User: Which surface of Stage III sporulation protein D, from Eubacteriales, does this antibody Fv cover?

The target sequence is: MNDYIEARVKEVAQYIIDTDATVREAAKKFGVGRNTIYLDITERLKEINPLMQAEISLILKSHKSEMHIRGGISTKSKFKGGQSL

The starting design is: VH: QVQLVQSGGGVVQPRRSLRLSCAASGFDLSEAYLHWVRQAPGKGLEWVAVIMAFTNKKYYADSVKGRFTVSRDNSKNTLYLQMNSLRAEDTSVYYCARASVDPGEIPIPTLALDTWGQGTLVTVSS VL: QPVLTQPPSASGSPGQRVTISCSGSSSDTSKLKFNWYQQLPGTAPKLLIYSNNKRPSGVPDRFSGSKSGTSASLAISGLQSEDEAVYYCAAFAFVRSIWYVFGGGTKLTVL

Expert: The modelled site is mostly helical, running from Thr42 to Ser65 of the target and taking in Ile17 and the loop residues Asp20 and Asn49. It mixes hydrophobic side chains with charged and polar ones. All structures and effects on binding here are computed predictions, and none is measured.

The starting design is the template, the running best against which each variant is judged, although its placement on the target is uncertain. Antibody numbering is sequential along each chain, heavy or light.

User: What does heavy Phe54Trp + Thr55His do?

Expert: Predicted binding is weaker. These neighbours in CDR-H2 both grow, one into a double ring and the other into an imidazole. Neither template nor variant docks convincingly, so crowding is only a guess.

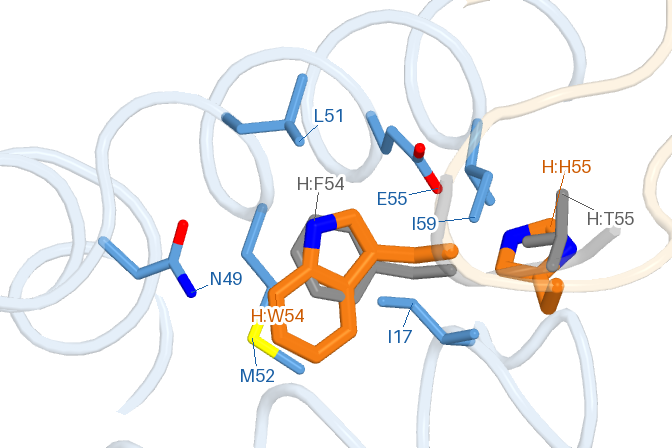
Heavy Phe54Trp + Thr55His near target Ile17, Asn49, Leu51, Met52, Glu55 and Ile59, with old side chains gray, new ones orange and target residues blue. Each close-up shows one of several predicted models, with close polar atoms joined by dashes; the discussion ignores those that don't recur across predictions.

User: And heavy Phe54Val + Thr55Asn?

Expert: This variant ranks lower. Valine gives up the aromatic ring, and asparagine replaces threonine's branched side chain with an amide. There are no reliable contacts to compare, but with both larger and smaller replacements at 54 in losing pairs, the original Phe54 and Thr55 may suit this loop better.

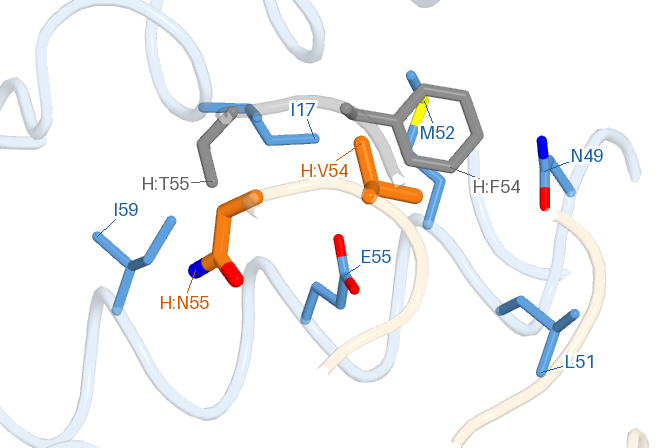
Heavy Phe54Val + Thr55Asn, with target Ile17, Asn49, Leu51, Met52, Glu55 and Ile59.

User: How does heavy Ile106Val fare?

Expert: It is about level by the score. The mutation trims one carbon from a branched hydrophobic residue in CDR-H3, and the docking stays uncertain. The template keeps isoleucine.

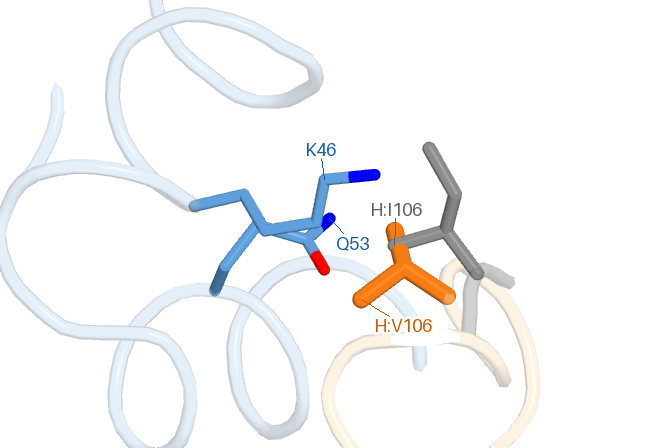
Heavy Ile106Val beside target Lys46 and Gln53.

User: What about heavy Tyr33Asp + Pro107Ile?

Expert: Predicted binding is essentially unchanged. An acid replaces an aromatic ring in CDR-H1, while CDR-H3 loses a proline's backbone constraint. The variant finds no settled position either, and the two mutations could each be neutral or could cancel. Neither is kept.

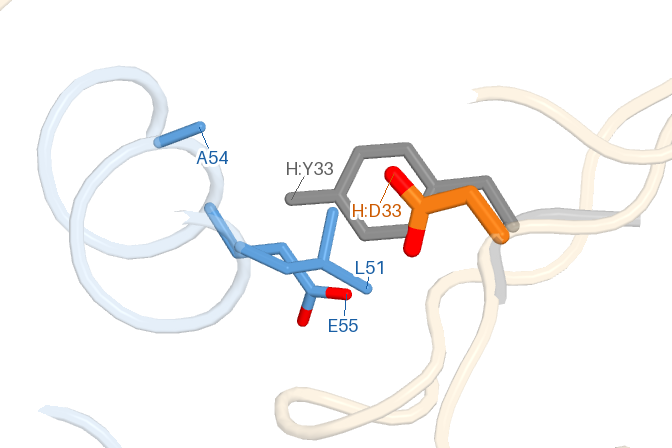
Heavy Tyr33Asp near target Leu51, Ala54 and Glu55.

User: What happens with light Phe94Leu?

Expert: It gives a predicted loss. This CDR-L3 position stays hydrophobic but loses its broad, flat ring. That surface may matter, though there is no dependable model of the complex to show why.

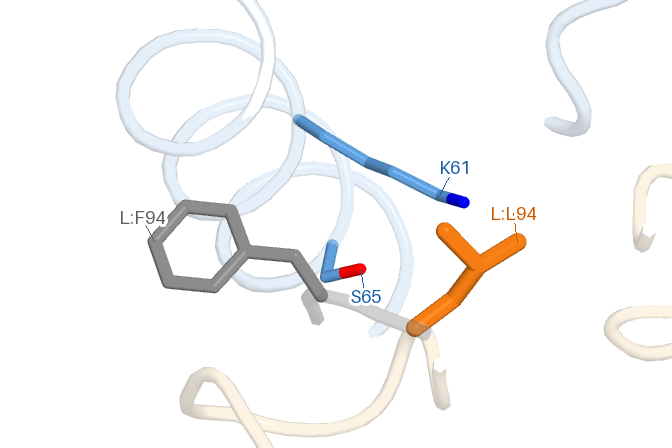
Light Phe94Leu with target Lys61 and Ser65, the template laid onto the variant's pose.

User: And heavy Tyr33Lys + Ile106Val?

Expert: The pair is inferior by the score. Since Ile106Val alone makes little difference, suspicion falls on the long, positively charged lysine at 33. The placement is still too uncertain to identify a residue it disagrees with.

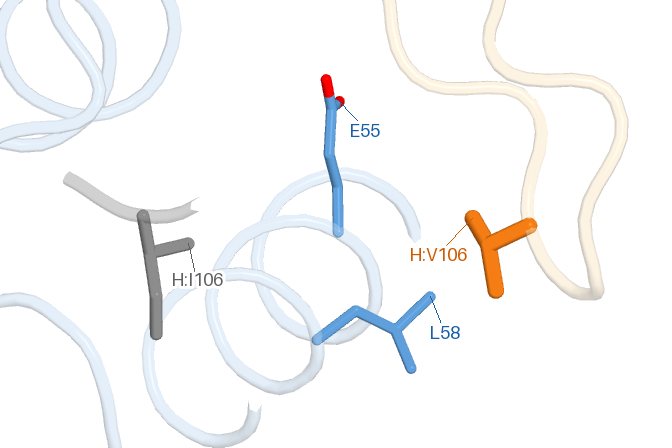
Heavy Ile106Val with target Glu55 and Leu58, the template laid onto the variant's pose.

User: What does heavy Pro107Arg + Leu111Phe do?

Expert: It brings a large predicted gain and becomes the template. The antibody now takes up a defined position, in which heavy Arg107 makes a backbone hydrogen bond to target Ser57 and heavy Phe111 rests against target Leu58.

Replacing proline gives CDR-H3 more backbone freedom, and phenylalanine offers a wider hydrophobic face to a leucine on the helix. Either could help, but neither is tested alone. The earlier pair containing Pro107Ile suggests that removing the proline may not be enough.

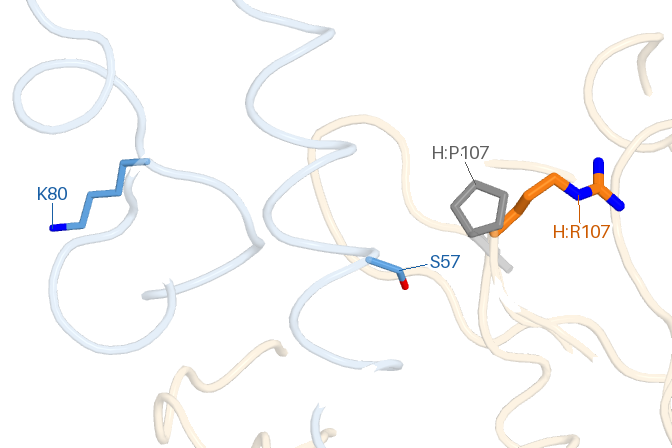
Heavy Pro107Arg with target Ser57 and Lys80.

User: How about heavy Ile106Pro?

Expert: Predicted binding is much weaker. In the template, heavy Ile106 lies against target Thr42 and Lys46 and makes a backbone hydrogen bond to Gln53. Proline keeps only the Lys46 contact. The antibody shifts, and heavy Pro103 loses its backbone bond to Lys46 while heavy Ile108 leaves Lys61.

Proline has no amide hydrogen to donate and restricts the loop's shape. Valine's neutral showing, albeit in the starting design, fits the idea that the backbone matters more here than exact side-chain size.

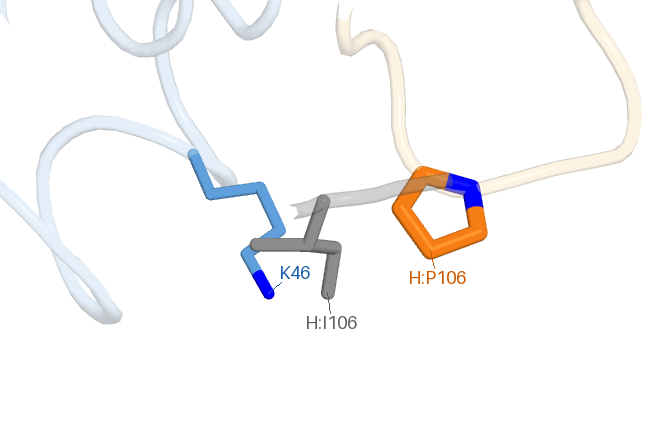
Heavy Ile106Pro beside target Lys46, the template laid onto the variant's pose.

User: What about heavy Thr55Lys + Val101Lys?

Expert: This ranks far lower, and the antibody no longer docks convincingly. In the template, heavy Thr55 sits against target Glu55 and hydrogen-bonds to it through both backbone and side chain. Heavy Val101 covers target Pro50, Leu51 and Ala54.

A lysine near a glutamate may look attractive, but it cannot reproduce threonine's short-range geometry, and the other lysine brings charge to a hydrophobic patch. Either could account for the loss.

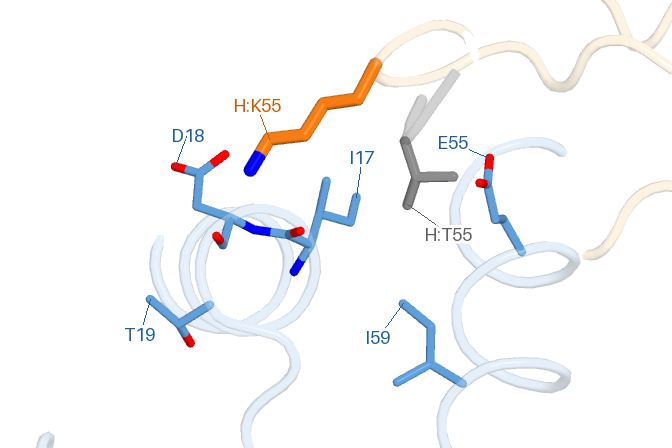
Heavy Thr55Lys with target Ile17, Asp18, Thr19, Glu55 and Ile59, the variant laid onto the template's pose.

User: And light Phe92Tyr?

Expert: It is far inferior by the score. Light Phe92 in CDR-L3 touches target Leu58, whereas the tyrosine lies against Gln83 and makes a backbone hydrogen bond to it. The antibody moves, losing the bond from heavy Arg107 to Ser57 and the contact of heavy Ile108 with Lys61.

The only addition is a hydroxyl, which is probably ill suited to the nonpolar surroundings of Leu58.

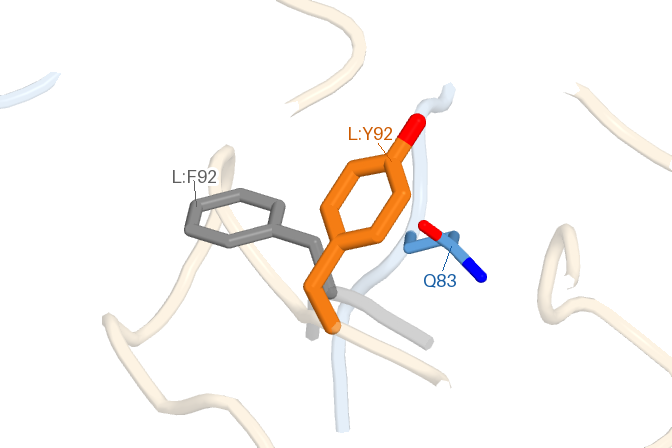
Light Phe92Tyr with target Gln83, the template laid onto the variant's pose.

User: What comes of heavy Val101Gly + Arg107Leu?

Expert: A large predicted loss. Where valine covers target Pro50, Leu51 and Ala54, glycine only grazes Leu51. Leu107 lacks the backbone bond to Ser57 and just brushes Gln53. In the shifted complex, light Val95 gains a backbone bond to target Ser65, but heavy Ile108 parts from Lys61.

Uncovering the hydrophobic patch is a plausible cost, although the change at 107 may contribute too.

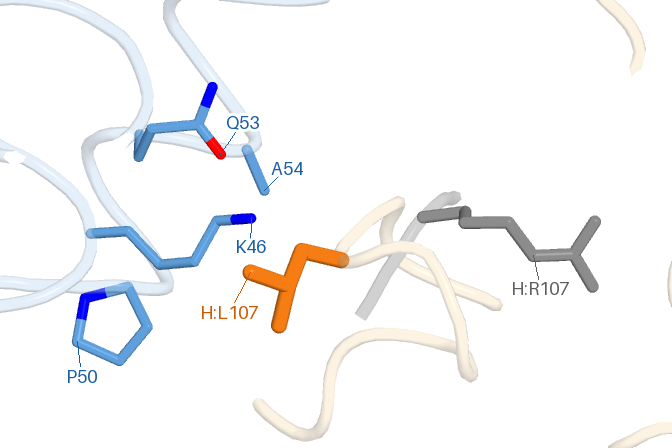
Heavy Arg107Leu with target Lys46, Pro50, Gln53 and Ala54, the template laid onto the variant's pose.

User: How does heavy Tyr33Gly do?

Expert: Predicted binding is stronger, and this variant becomes the template. Heavy Tyr33 lies against target Leu51 and Glu55 and hydrogen-bonds to their backbone, while glycine retains just a faint touch on Leu51.

The antibody resettles. Heavy Phe54 trades target Ile17 for Asn49, and heavy Thr55 and Lys57 both reach Ile59. Heavy Thr55 also gives up its side-chain bond to Glu55, and heavy Val101 leaves Ala54. Removing the ring may let CDR-H2 seat better, so a residue with good contacts of its own can still hold back its neighbours. The earlier aspartate and lysine, both in pairs on the starting design, offer no sign that charge helps here.

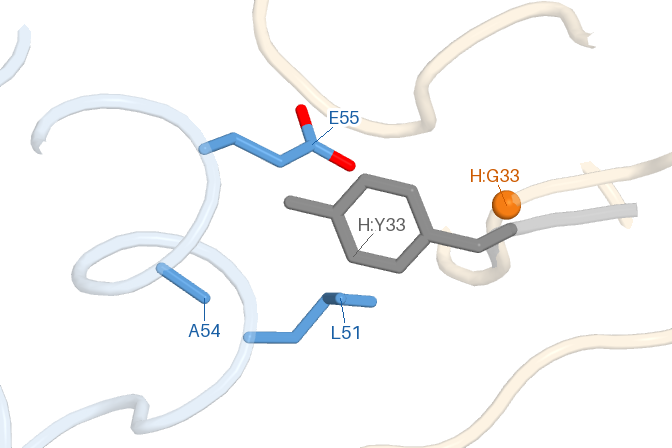
Heavy Tyr33Gly beside target Leu51, Ala54 and Glu55.

User: What about heavy Pro109Tyr + light Ser97Gly?

Expert: The variant ranks much lower. Tyr109 keeps proline's contact with target Ala54 and adds a hydrogen bond to Gln53, but the antibody shifts. Heavy Ile106 loses Lys46 and heavy Phe111 loses Leu58, which light Phe94 now touches.

The bulky ring may unseat CDR-H3. Light position 97 has no consistent target contact before or after, though glycine could act indirectly by loosening CDR-L3.

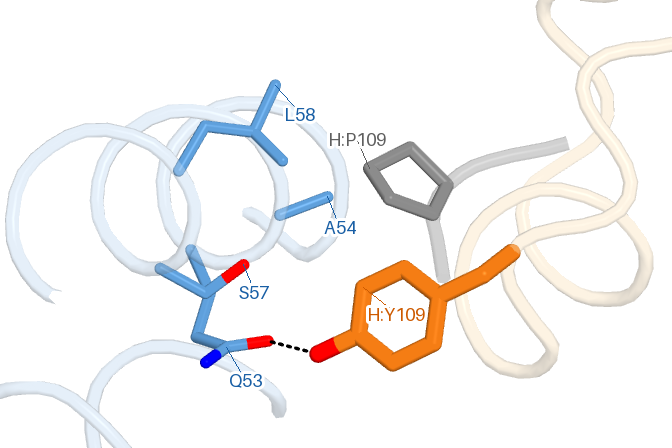
Heavy Pro109Tyr with target Gln53, Ala54, Ser57 and Leu58.

User: And heavy Met52Leu + Pro109Tyr?

Expert: Predicted binding is far weaker. Leu52 meets target Glu55 as methionine does, and Tyr109 touches Leu51 as well as Ala54. Heavy Thr55 regains its side-chain bond to Glu55, and light Phe94 reaches Leu58. However, heavy Val101 and Pro103 both leave Pro50, and heavy Phe111 again leaves Leu58.

That last loss occurs in both Tyr109 variants, suggesting that a large ring here disturbs the loop's hydrophobic fit.

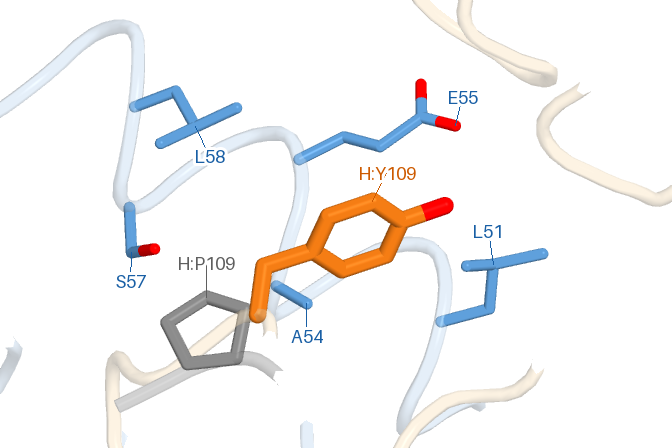
Heavy Pro109Tyr with target Leu51, Ala54, Glu55, Ser57 and Leu58.

User: What does heavy Met52Leu do alone?

Expert: It is inferior by the score. The contact with target Glu55 remains and heavy Thr55 gains its side-chain bond there, but heavy Lys57 loses Ile59 and light Ile98 loses Leu58. Branched leucine may fit less easily than flexible methionine. The loss is smaller than with Pro109Tyr added, which supports a separate cost for that tyrosine.

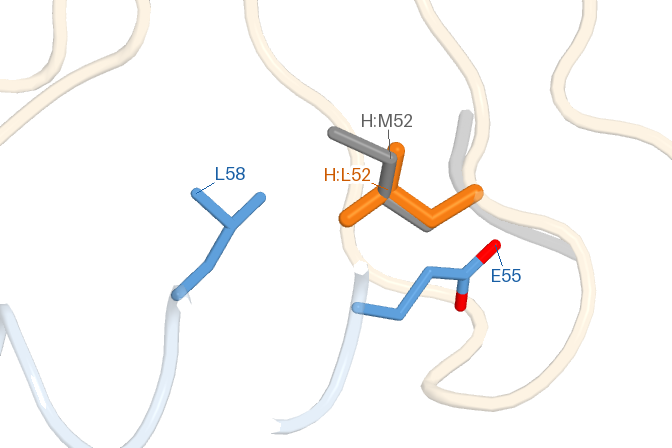
Heavy Met52Leu beside target Glu55 and Leu58.

User: Which design is best overall?

Expert: Heavy Tyr33Gly + Pro107Arg + Leu111Phe, with the light chain unchanged. It ranks far above the start, and its predicted interface is moderately confident.

Its sequence is: VH: QVQLVQSGGGVVQPRRSLRLSCAASGFDLSEAGLHWVRQAPGKGLEWVAVIMAFTNKKYYADSVKGRFTVSRDNSKNTLYLQMNSLRAEDTSVYYCARASVDPGEIRIPTFALDTWGQGTLVTVSS VL: QPVLTQPPSASGSPGQRVTISCSGSSSDTSKLKFNWYQQLPGTAPKLLIYSNNKRPSGVPDRFSGSKSGTSASLAISGLQSEDEAVYYCAAFAFVRSIWYVFGGGTKLTVL

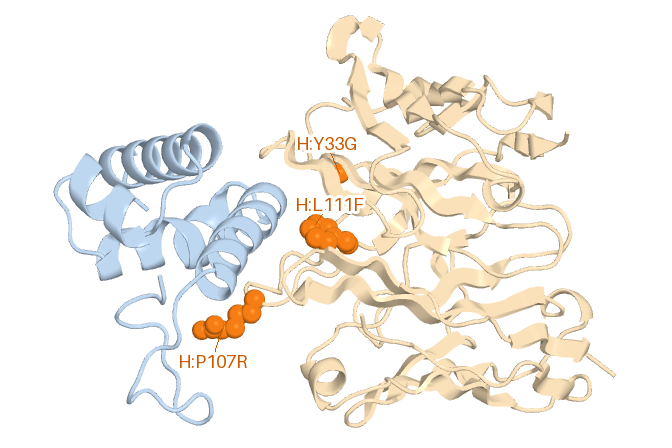
The whole final complex, with the target pale blue, the binder pale orange and side chains that differ from the start as orange spheres.

User: What does this target want from a binder?

Expert: The predictions favor hydrophobic cover for target Pro50, Leu51, Ala54 and Leu58. Compact heavy Val101, Pro103 and Pro109 share the first three, while heavy Phe111 spans Leu51, Ala54 and Leu58. Light Phe92 and Ile98 also meet Leu58, and light Phe94 lies over Lys61 and Ser62.

Polar contacts come largely from the antibody's backbone. Heavy Ala53, Phe54 and Thr55 bond to target Glu55, heavy Ile106 to Gln53, and heavy Arg107 now to Lys61. Heavy Lys57 adds a salt bridge to Asp20. Around these, the predictions favor flexible methionine at heavy 52, phenylalanine at 54, a short hydroxyl side chain at 55, a branched hydrophobic residue at 106 and glycine at 33.

They disfavor proline at heavy 106, leucine at heavy 52 or light 94, and a hydroxyl on light Phe92. On the less certain evidence of paired mutations, they also argue against bulk at heavy 109, lysine at heavy 33 or 55, and charging or removing the side chain at heavy 101.